# Nanobody mutations against a Desulfuromonadales cytochrome c

Target, cytochrome c from Desulfuromonadales: MNKSILFFSLFFLLAVQGQANEAPSLSLGKTLFESTELGSKGKSCQTCHSQGKGLDMIGDFNDEELKDIINACLRDALGGKLISVESQEMVALLAYVRKFQKR

Starting nanobody, numbered sequentially along its chain: QVQLQESGGGLVQAGGSLRLSCAASRSIAFLNSLNWYRQPPGMQRELVATITRGGITNYADSVKGRFTISRDRARNTVYLQMNSLKPEDTGVYYCNAGWKPVGLDETFDYWGQGTQVTVSS

In silico complex, binder last:
Amino acid sequence: MNKSILFFSLFFLLAVQGQANEAPSLSLGKTLFESTELGSKGKSCQTCHSQGKGLDMIGDFNDEELKDIINACLRDALGGKLISVESQEMVALLAYVRKFQKR
Amino acid sequence: QVQLQESGGGLVQAGGSLRLSCAASRSIAFLNSLNWYRQPPGMQRELVATITRGGITNYADSVKGRFTISRDRARNTVYLQMNSLKPEDTGVYYCNAGWKPVGLDETFDYWGQGTQVTVSS
């Protein structure tokens, strides 16, 4: 009666795929920060904020507020679409932007 | 994008009070200014009160001492307390927010749809 063992191996492989939502990726955050493709204006976050220029006050905002600021800049500064505040992209971008926090 | 929704308007007798609320769909903490405008019947829209991100308030001369603008960062809400109301305060009251992204020359405005205030004599 050897048909039950093959089912367990397939289930184990599916469980490994569930780890895609772990800690934020600083390399993804950097890629998004430097991307000129997030909006229609040919600009990136780095276009205005190279070396963290203009980001010294971000410590005044909690994470929920800073995500809203990022989306406001995506829409108004870059001519882009909003990113879901729960997405891997937003979490990564937030983490990268926090690197420029001074206080 | 920030969406603004006014409430608290209505009919009130002269000398009465109303409190307008403006609920924002997103954080208001970063906005450069939060404002109340009004449009009296047959007249152009006029600025009534403003509060800056730093908490500095300014009022139209016609409402000084009677109206108070305030905000609640945690509830993303702006208020206008209107006391000692007069018939000339009648109009549609609009919530407005001003936003200027770092590195841009543009200023962006967000507007509510308005709430009617009617002060009877």

All structures and changes in binding described here are computed predictions, not measurements.

## L to K at position 31, V to I at position 102, L to T at position 104

Q: How does this mutant compare with the starting nanobody?

A: It is far less likely to bind, by the model, and has no reliable pose. Originally, L31 in CDR1 makes no lasting contact, while V102 and L104 in CDR3 rest on the target's H49 and A77. The added charge or the smaller, polar threonine might be responsible.

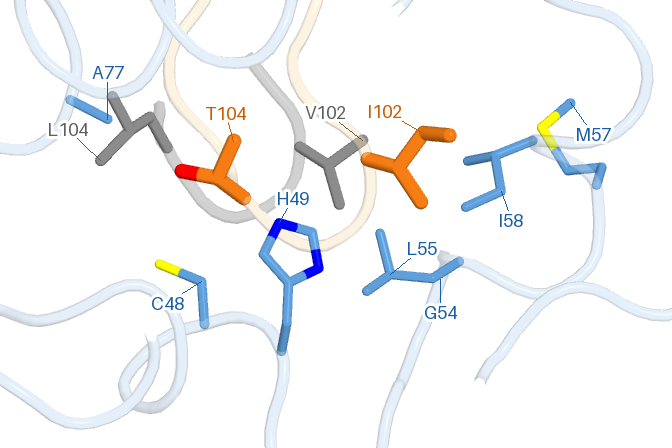
V to I at position 102 and L to T at position 104 near target H49 and A77, with old side chains gray, new ones orange and target residues blue. Dashes in these pictures mark polar contacts in a single prediction; the description keeps to bonds found in a majority of the models.

## F to W at position 30, L to F at position 31, V to I at position 102

Q: What do three larger hydrophobic side chains do?

A: The modelled interface improves greatly, and this mutant becomes the current lead. In CDR1, W30 keeps phenylalanine's contacts with the target's F61, I69 and A72 and adds D68. I102 reaches the target's G54 as well as H49, while F31 makes no stable contact. The binder's R26 also gains salt bridges to target E64 and D68. Fuller packing may explain the gain, though the mutations share the credit.

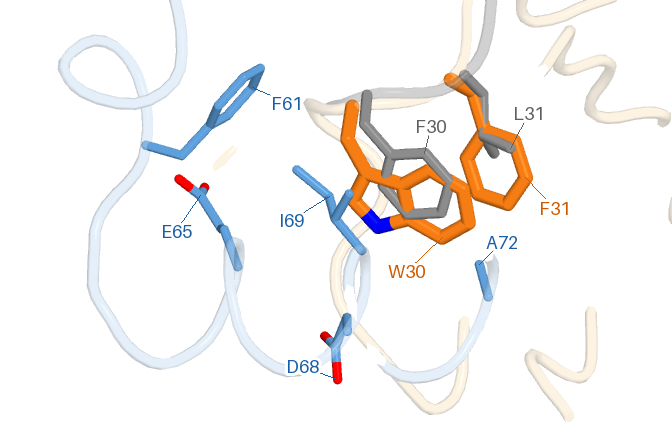
F to W at position 30 and L to F at position 31, with target F61, D68, I69 and A72.

## R to G at position 26, S to Y at position 27, G to A at position 103

Q: How does the current lead respond to these CDR1 and CDR3 mutations?

A: The mutant is expected to be a much weaker binder, with no convincing placement. Glycine cannot form R26's salt bridges, and tyrosine is far bulkier than S27, which lies against target E65 and hydrogen-bonds to D68. The binder's G103 only grazes target C48.

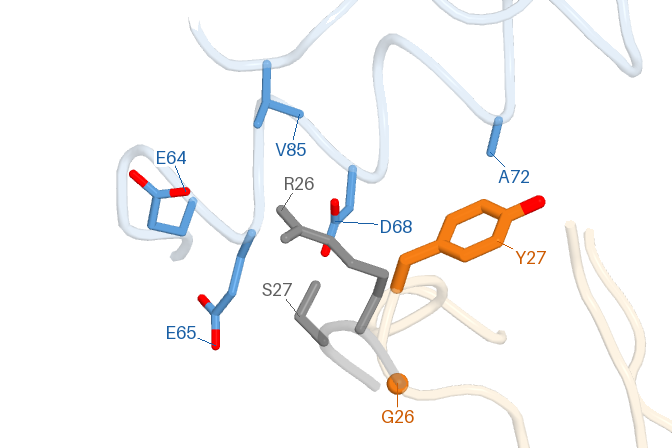
R to G at position 26 and S to Y at position 27, with target E64, E65 and D68.

## S to R at position 27, I to M at position 102

Q: What happens with longer side chains at both positions?

A: The pair is predicted to be very damaging, and the pose becomes uncertain. Arginine complements the target's acidic E65 and D68 in charge, but may not reproduce serine's short hydrogen bond. Flexible methionine also replaces the branched I102 against target H49 and G54.

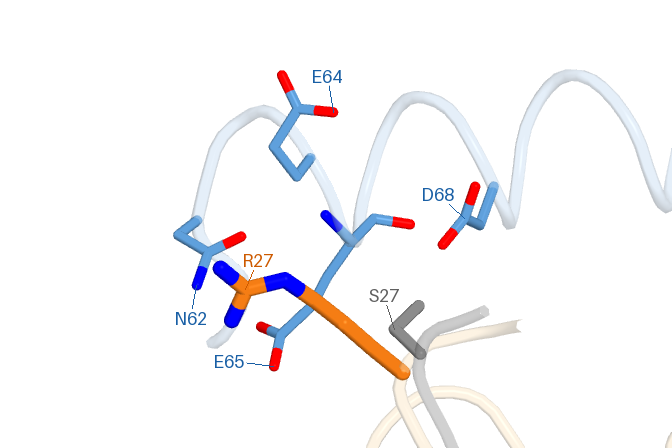
S to R at position 27, overlaid on the lead's pose near target E65 and D68.

## G to E at position 103, F to W at position 108

Q: How does extra bulk in CDR3 fare?

A: Binding is predicted to be far weaker, with no dependable pose. In the current lead, G103 skims target C48 and F108 leans on target D76. Either replacement could crowd the interface, and losing glycine may restrict the loop's shape.

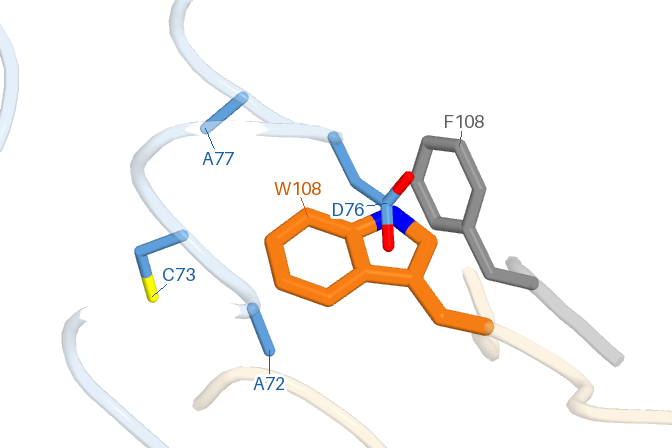
F to W at position 108, with target D76 and A77.

## R to M at position 26, G to L at position 103, L to F at position 104

Q: What follows from these hydrophobic replacements?

A: The modelled interface deteriorates sharply, leaving no trustworthy pose. Methionine lacks the charge that pairs R26 with target E64 and D68. The CDR3 mutations add bulk where the lead meets target C48 and A77, possibly more than fits.

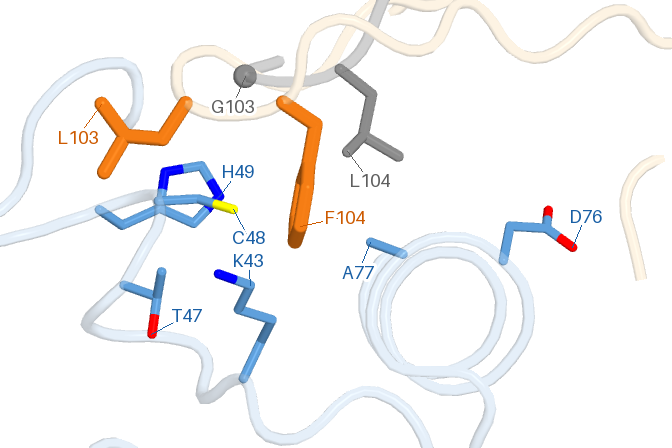
G to L at position 103 and L to F at position 104, with target C48, H49 and A77.

## S to L at position 27, L to Q at position 104

Q: What if one polar and one nonpolar position trade character?

A: The model makes binding much less likely and finds no clear placement. Leucine lacks the hydroxyl that S27 offers target D68, while glutamine puts a polar amide where L104 covers the methyl group of target A77. Both are plausible mismatches.

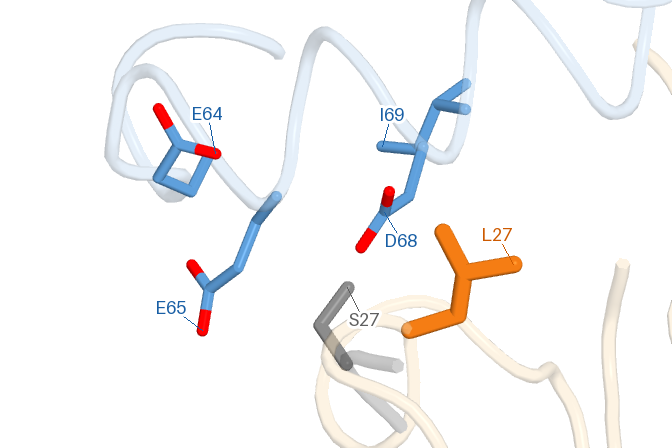
S to L at position 27, overlaid on the lead's pose near target E65 and D68.

## R to K at position 26, W to E at position 30, L to Y at position 104

Q: How does this combination compare with the current lead?

A: A far weaker binder is expected, and its pose is unresolved. K26 stays positive, but E30 replaces the ring lying on target F61, I69 and A72 with a negative charge near target D68. That seems the likeliest problem, although Y104 also enlarges the side chain facing target A77.

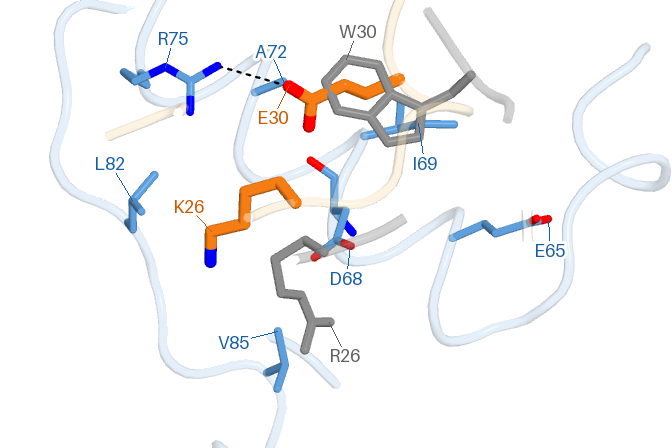
W to E at position 30 and R to K at position 26, with target D68, I69 and A72.

## S to A at position 27, W to F at position 99, F to Y at position 108

Q: What do three conservative mutations do?

A: Together they are predicted to be highly damaging, with no credible pose. The lead's W99, in CDR3, covers target A72, C73 and D76 and hydrogen-bonds to D76. F99 and A27 each lack a side-chain donor for a target aspartate, which may matter more than the hydroxyl Y108 adds.

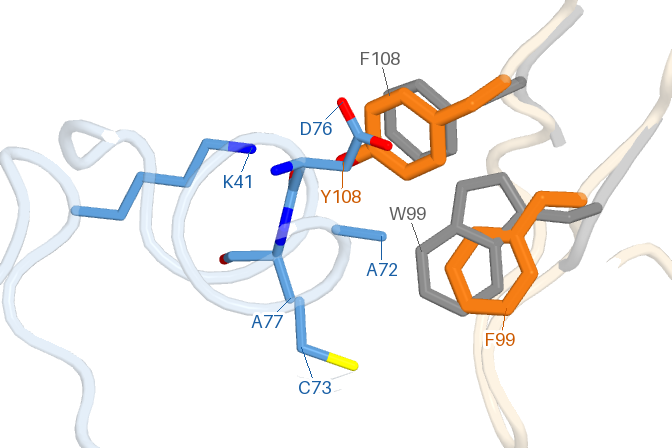
W to F at position 99 and F to Y at position 108, overlaid on the lead's pose near target C73 and D76.

## W to R at position 99, Y to Q at position 110

Q: What happens when two CDR3 aromatics become flexible polar residues?

A: The mutant is predicted to bind much more weakly and cannot be placed with confidence. In the current lead, W99 and Y110 both hydrogen-bond to target D76. Their replacements can donate hydrogen bonds too, but arginine may poorly imitate tryptophan's broad face on target A72 and C73.

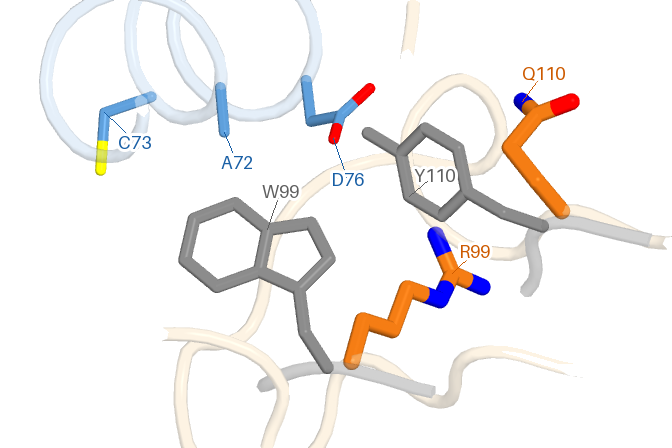
W to R at position 99 and Y to Q at position 110, overlaid on the lead's pose near target A72, C73 and D76.

## W to Y at position 30, R to G at position 53, L to F at position 104

Q: How does a mutation in each CDR affect the current lead?

A: By the model, binding becomes far less likely, and no pose is reliable. Tyrosine offers less surface than W30 to the target's F61 and I69. Glycine removes R53, which brushes target F61 from CDR2, and phenylalanine changes the shape facing target A77.

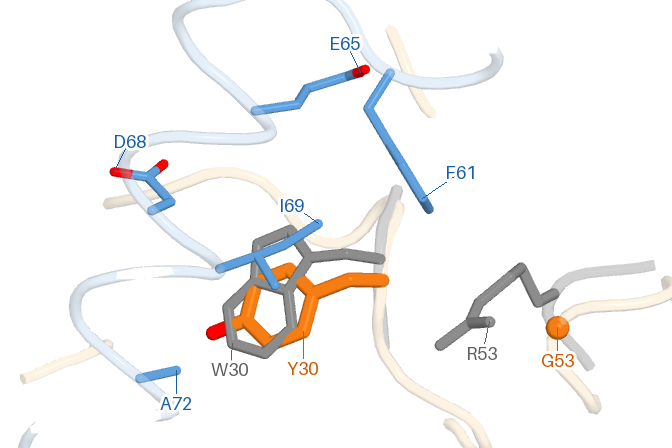
W to Y at position 30 and R to G at position 53, with target F61, I69 and A72.

## A to S at position 29, R to L at position 53, G to E at position 98

Q: What do mutations at these lightly engaged positions do?

A: The modelled interface deteriorates greatly. S29 grazes target F61 and E65 as alanine did, L53 loses a faint touch on F61, and position 98 still has no lasting contact. Elsewhere, the binder's S27 trades its hydrogen bonds with target D68 for one with E65, and framework R73 loses its bond to the backbone of target D60. The harm may therefore be indirect.

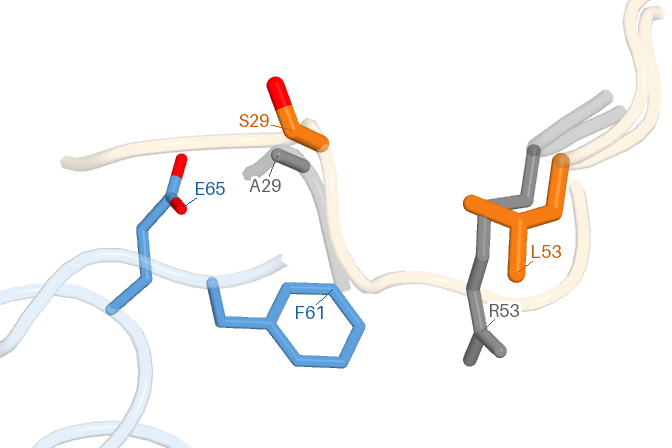
A to S at position 29 and R to L at position 53, with target F61 and E65.

## G to N at position 98, Y to N at position 110

Q: How do two asparagines in CDR3 fare?

A: The pair is predicted to be advantageous, and this mutant becomes the current lead. Neither asparagine makes a stable target contact. Y110's hydrogen bond to target D76 disappears, and W99 stops packing on D76 while keeping its hydrogen bond. The contacts do not explain the gain.

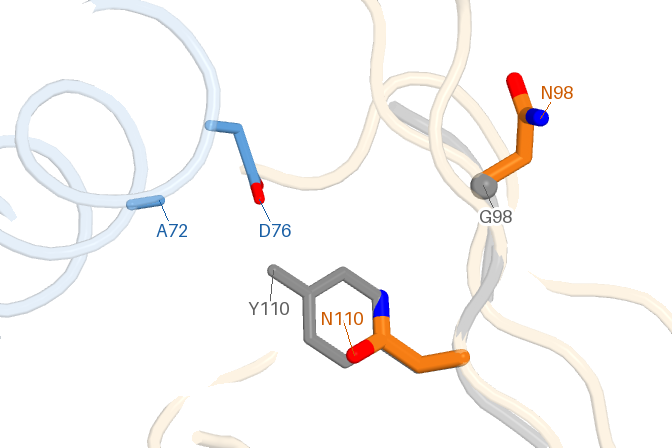
G to N at position 98 and Y to N at position 110, with target A72 and D76.

## R to E at position 53, G to N at position 103

Q: What follows from a charge reversal and a glycine replacement?

A: Much weaker binding is expected, with no settled pose. In the current lead, R53 rests on target F61. Glutamate could be repelled by the acidic target surface nearby, while asparagine may not fit where G103 skims target C48.

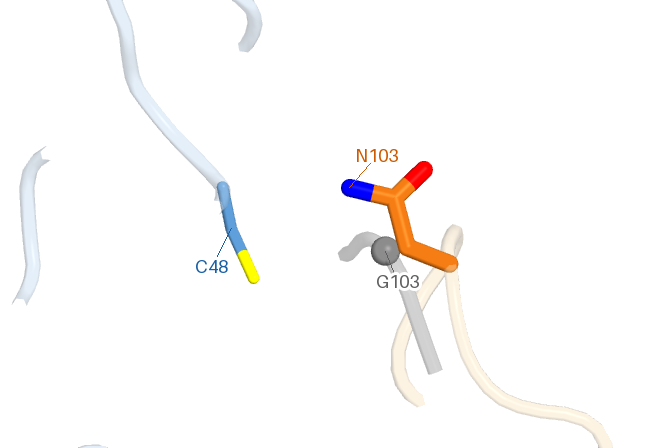
G to N at position 103, overlaid on the lead's pose near target C48.

## W to F at position 30, L to T at position 104

Q: What do smaller side chains do here?

A: They are predicted to be strongly damaging. T104 still touches target A77, but F30 keeps only target I69 and A72, losing F61 and D68. The binder's R26 salt bridge and S27 side-chain hydrogen bond to D68 also vanish, suggesting that CDR1 sits differently.

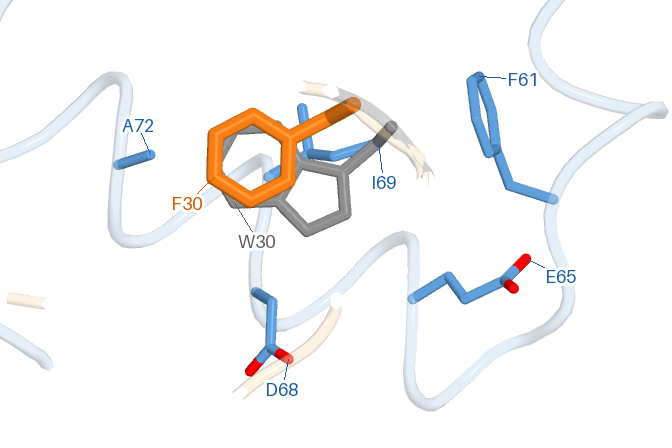
W to F at position 30, with target F61, D68, I69 and A72.

## W to F at position 30, F to L at position 31, I to V at position 102

Q: What happens when these positions return to their starting residues?

A: The mutant is predicted to bind far more weakly. F30 touches the same target residues as W30, and position 31 remains unengaged, but V102 loses target G54. R26 and S27 again give up a salt bridge and a hydrogen bond to target D68. The trio appears to matter even with both asparagines present.

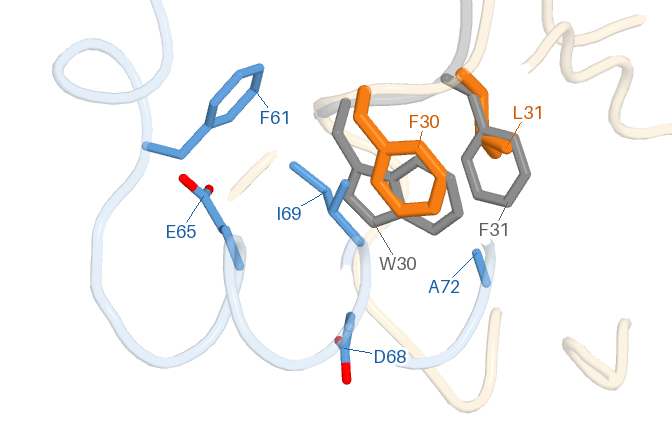
W to F at position 30 and F to L at position 31, with target F61, D68, I69 and A72.

## W to Y at position 30, I to T at position 56, D to G at position 105

Q: How does tyrosine fare alongside mutations in CDR2 and CDR3?

A: The modelled interface becomes much poorer. Positions 56 and 105 make no lasting contact before or after. Y30 holds target I69 and A72 but loses F61 and D68, and S27 loses its side-chain bond to target D68. A single ring may be too small here.

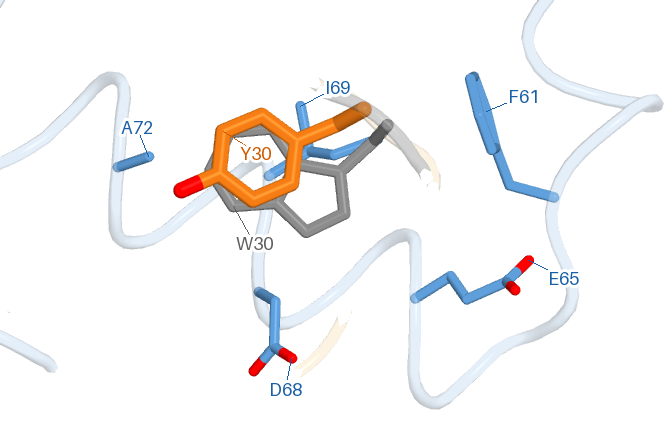
W to Y at position 30, with target F61, D68, I69 and A72.

## S to L at position 27, I to M at position 102

Q: How do leucine and methionine compare with the current lead's residues?

A: This mutant is expected to be a much weaker binder. L27 lies against target E64 and E65 without serine's hydrogen bonds to D68. M102 leaves target H49 and G54 for F61, and the binder's R73 loses its bond to target D60. Both loops seem to lose their fit.

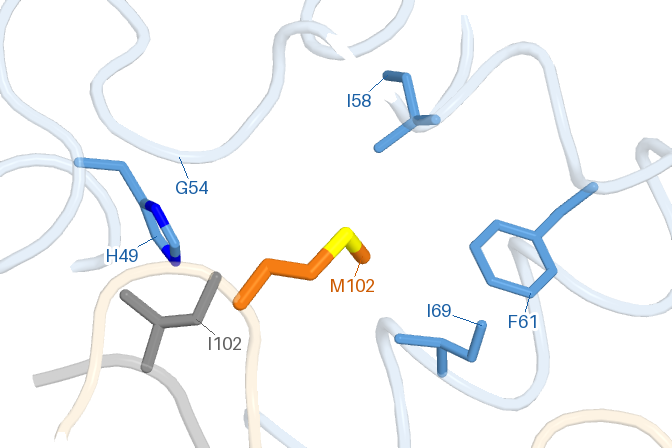
I to M at position 102, with target H49, G54 and F61.

## What this target wants from a binder

The best design carries W30, F31, N98, I102 and N110. It is predicted to bind far more tightly than the starting nanobody, with moderate confidence in its modelled interface.

Final nanobody: QVQLQESGGGLVQAGGSLRLSCAASRSIAWFNSLNWYRQPPGMQRELVATITRGGITNYADSVKGRFTISRDRARNTVYLQMNSLKPEDTGVYYCNANWKPIGLDETFDNWGQGTQVTVSS

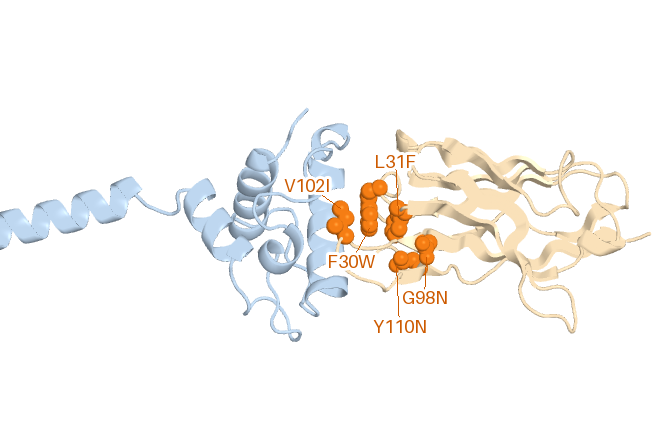
The final complex, with the target pale blue, the binder pale orange and side chains that differ from the start as orange spheres.

The predictions favor a large aromatic, W30, over the target's F61, I69 and A72, with polar partners for the neighboring acidic residues. The binder's R26 pairs with target E64 and D68, its small S27 hydrogen-bonds to D68, and its R73 engages E65 and the D60 backbone. In CDR3, they favor W99 on target A72, C73 and D76, branched I102 on H49 and G54, and nonpolar L104 and F108 on A77 and D76. The binder's R53 rests on target F61, while Y110's hydrogen bond appears dispensable.

The predictions discourage smaller rings or an acid at position 30, methionine at 102, and replacing R26, S27, R53, W99, G103, L104 or F108. Every mutant combines several mutations, so these preferences for individual positions remain inferences.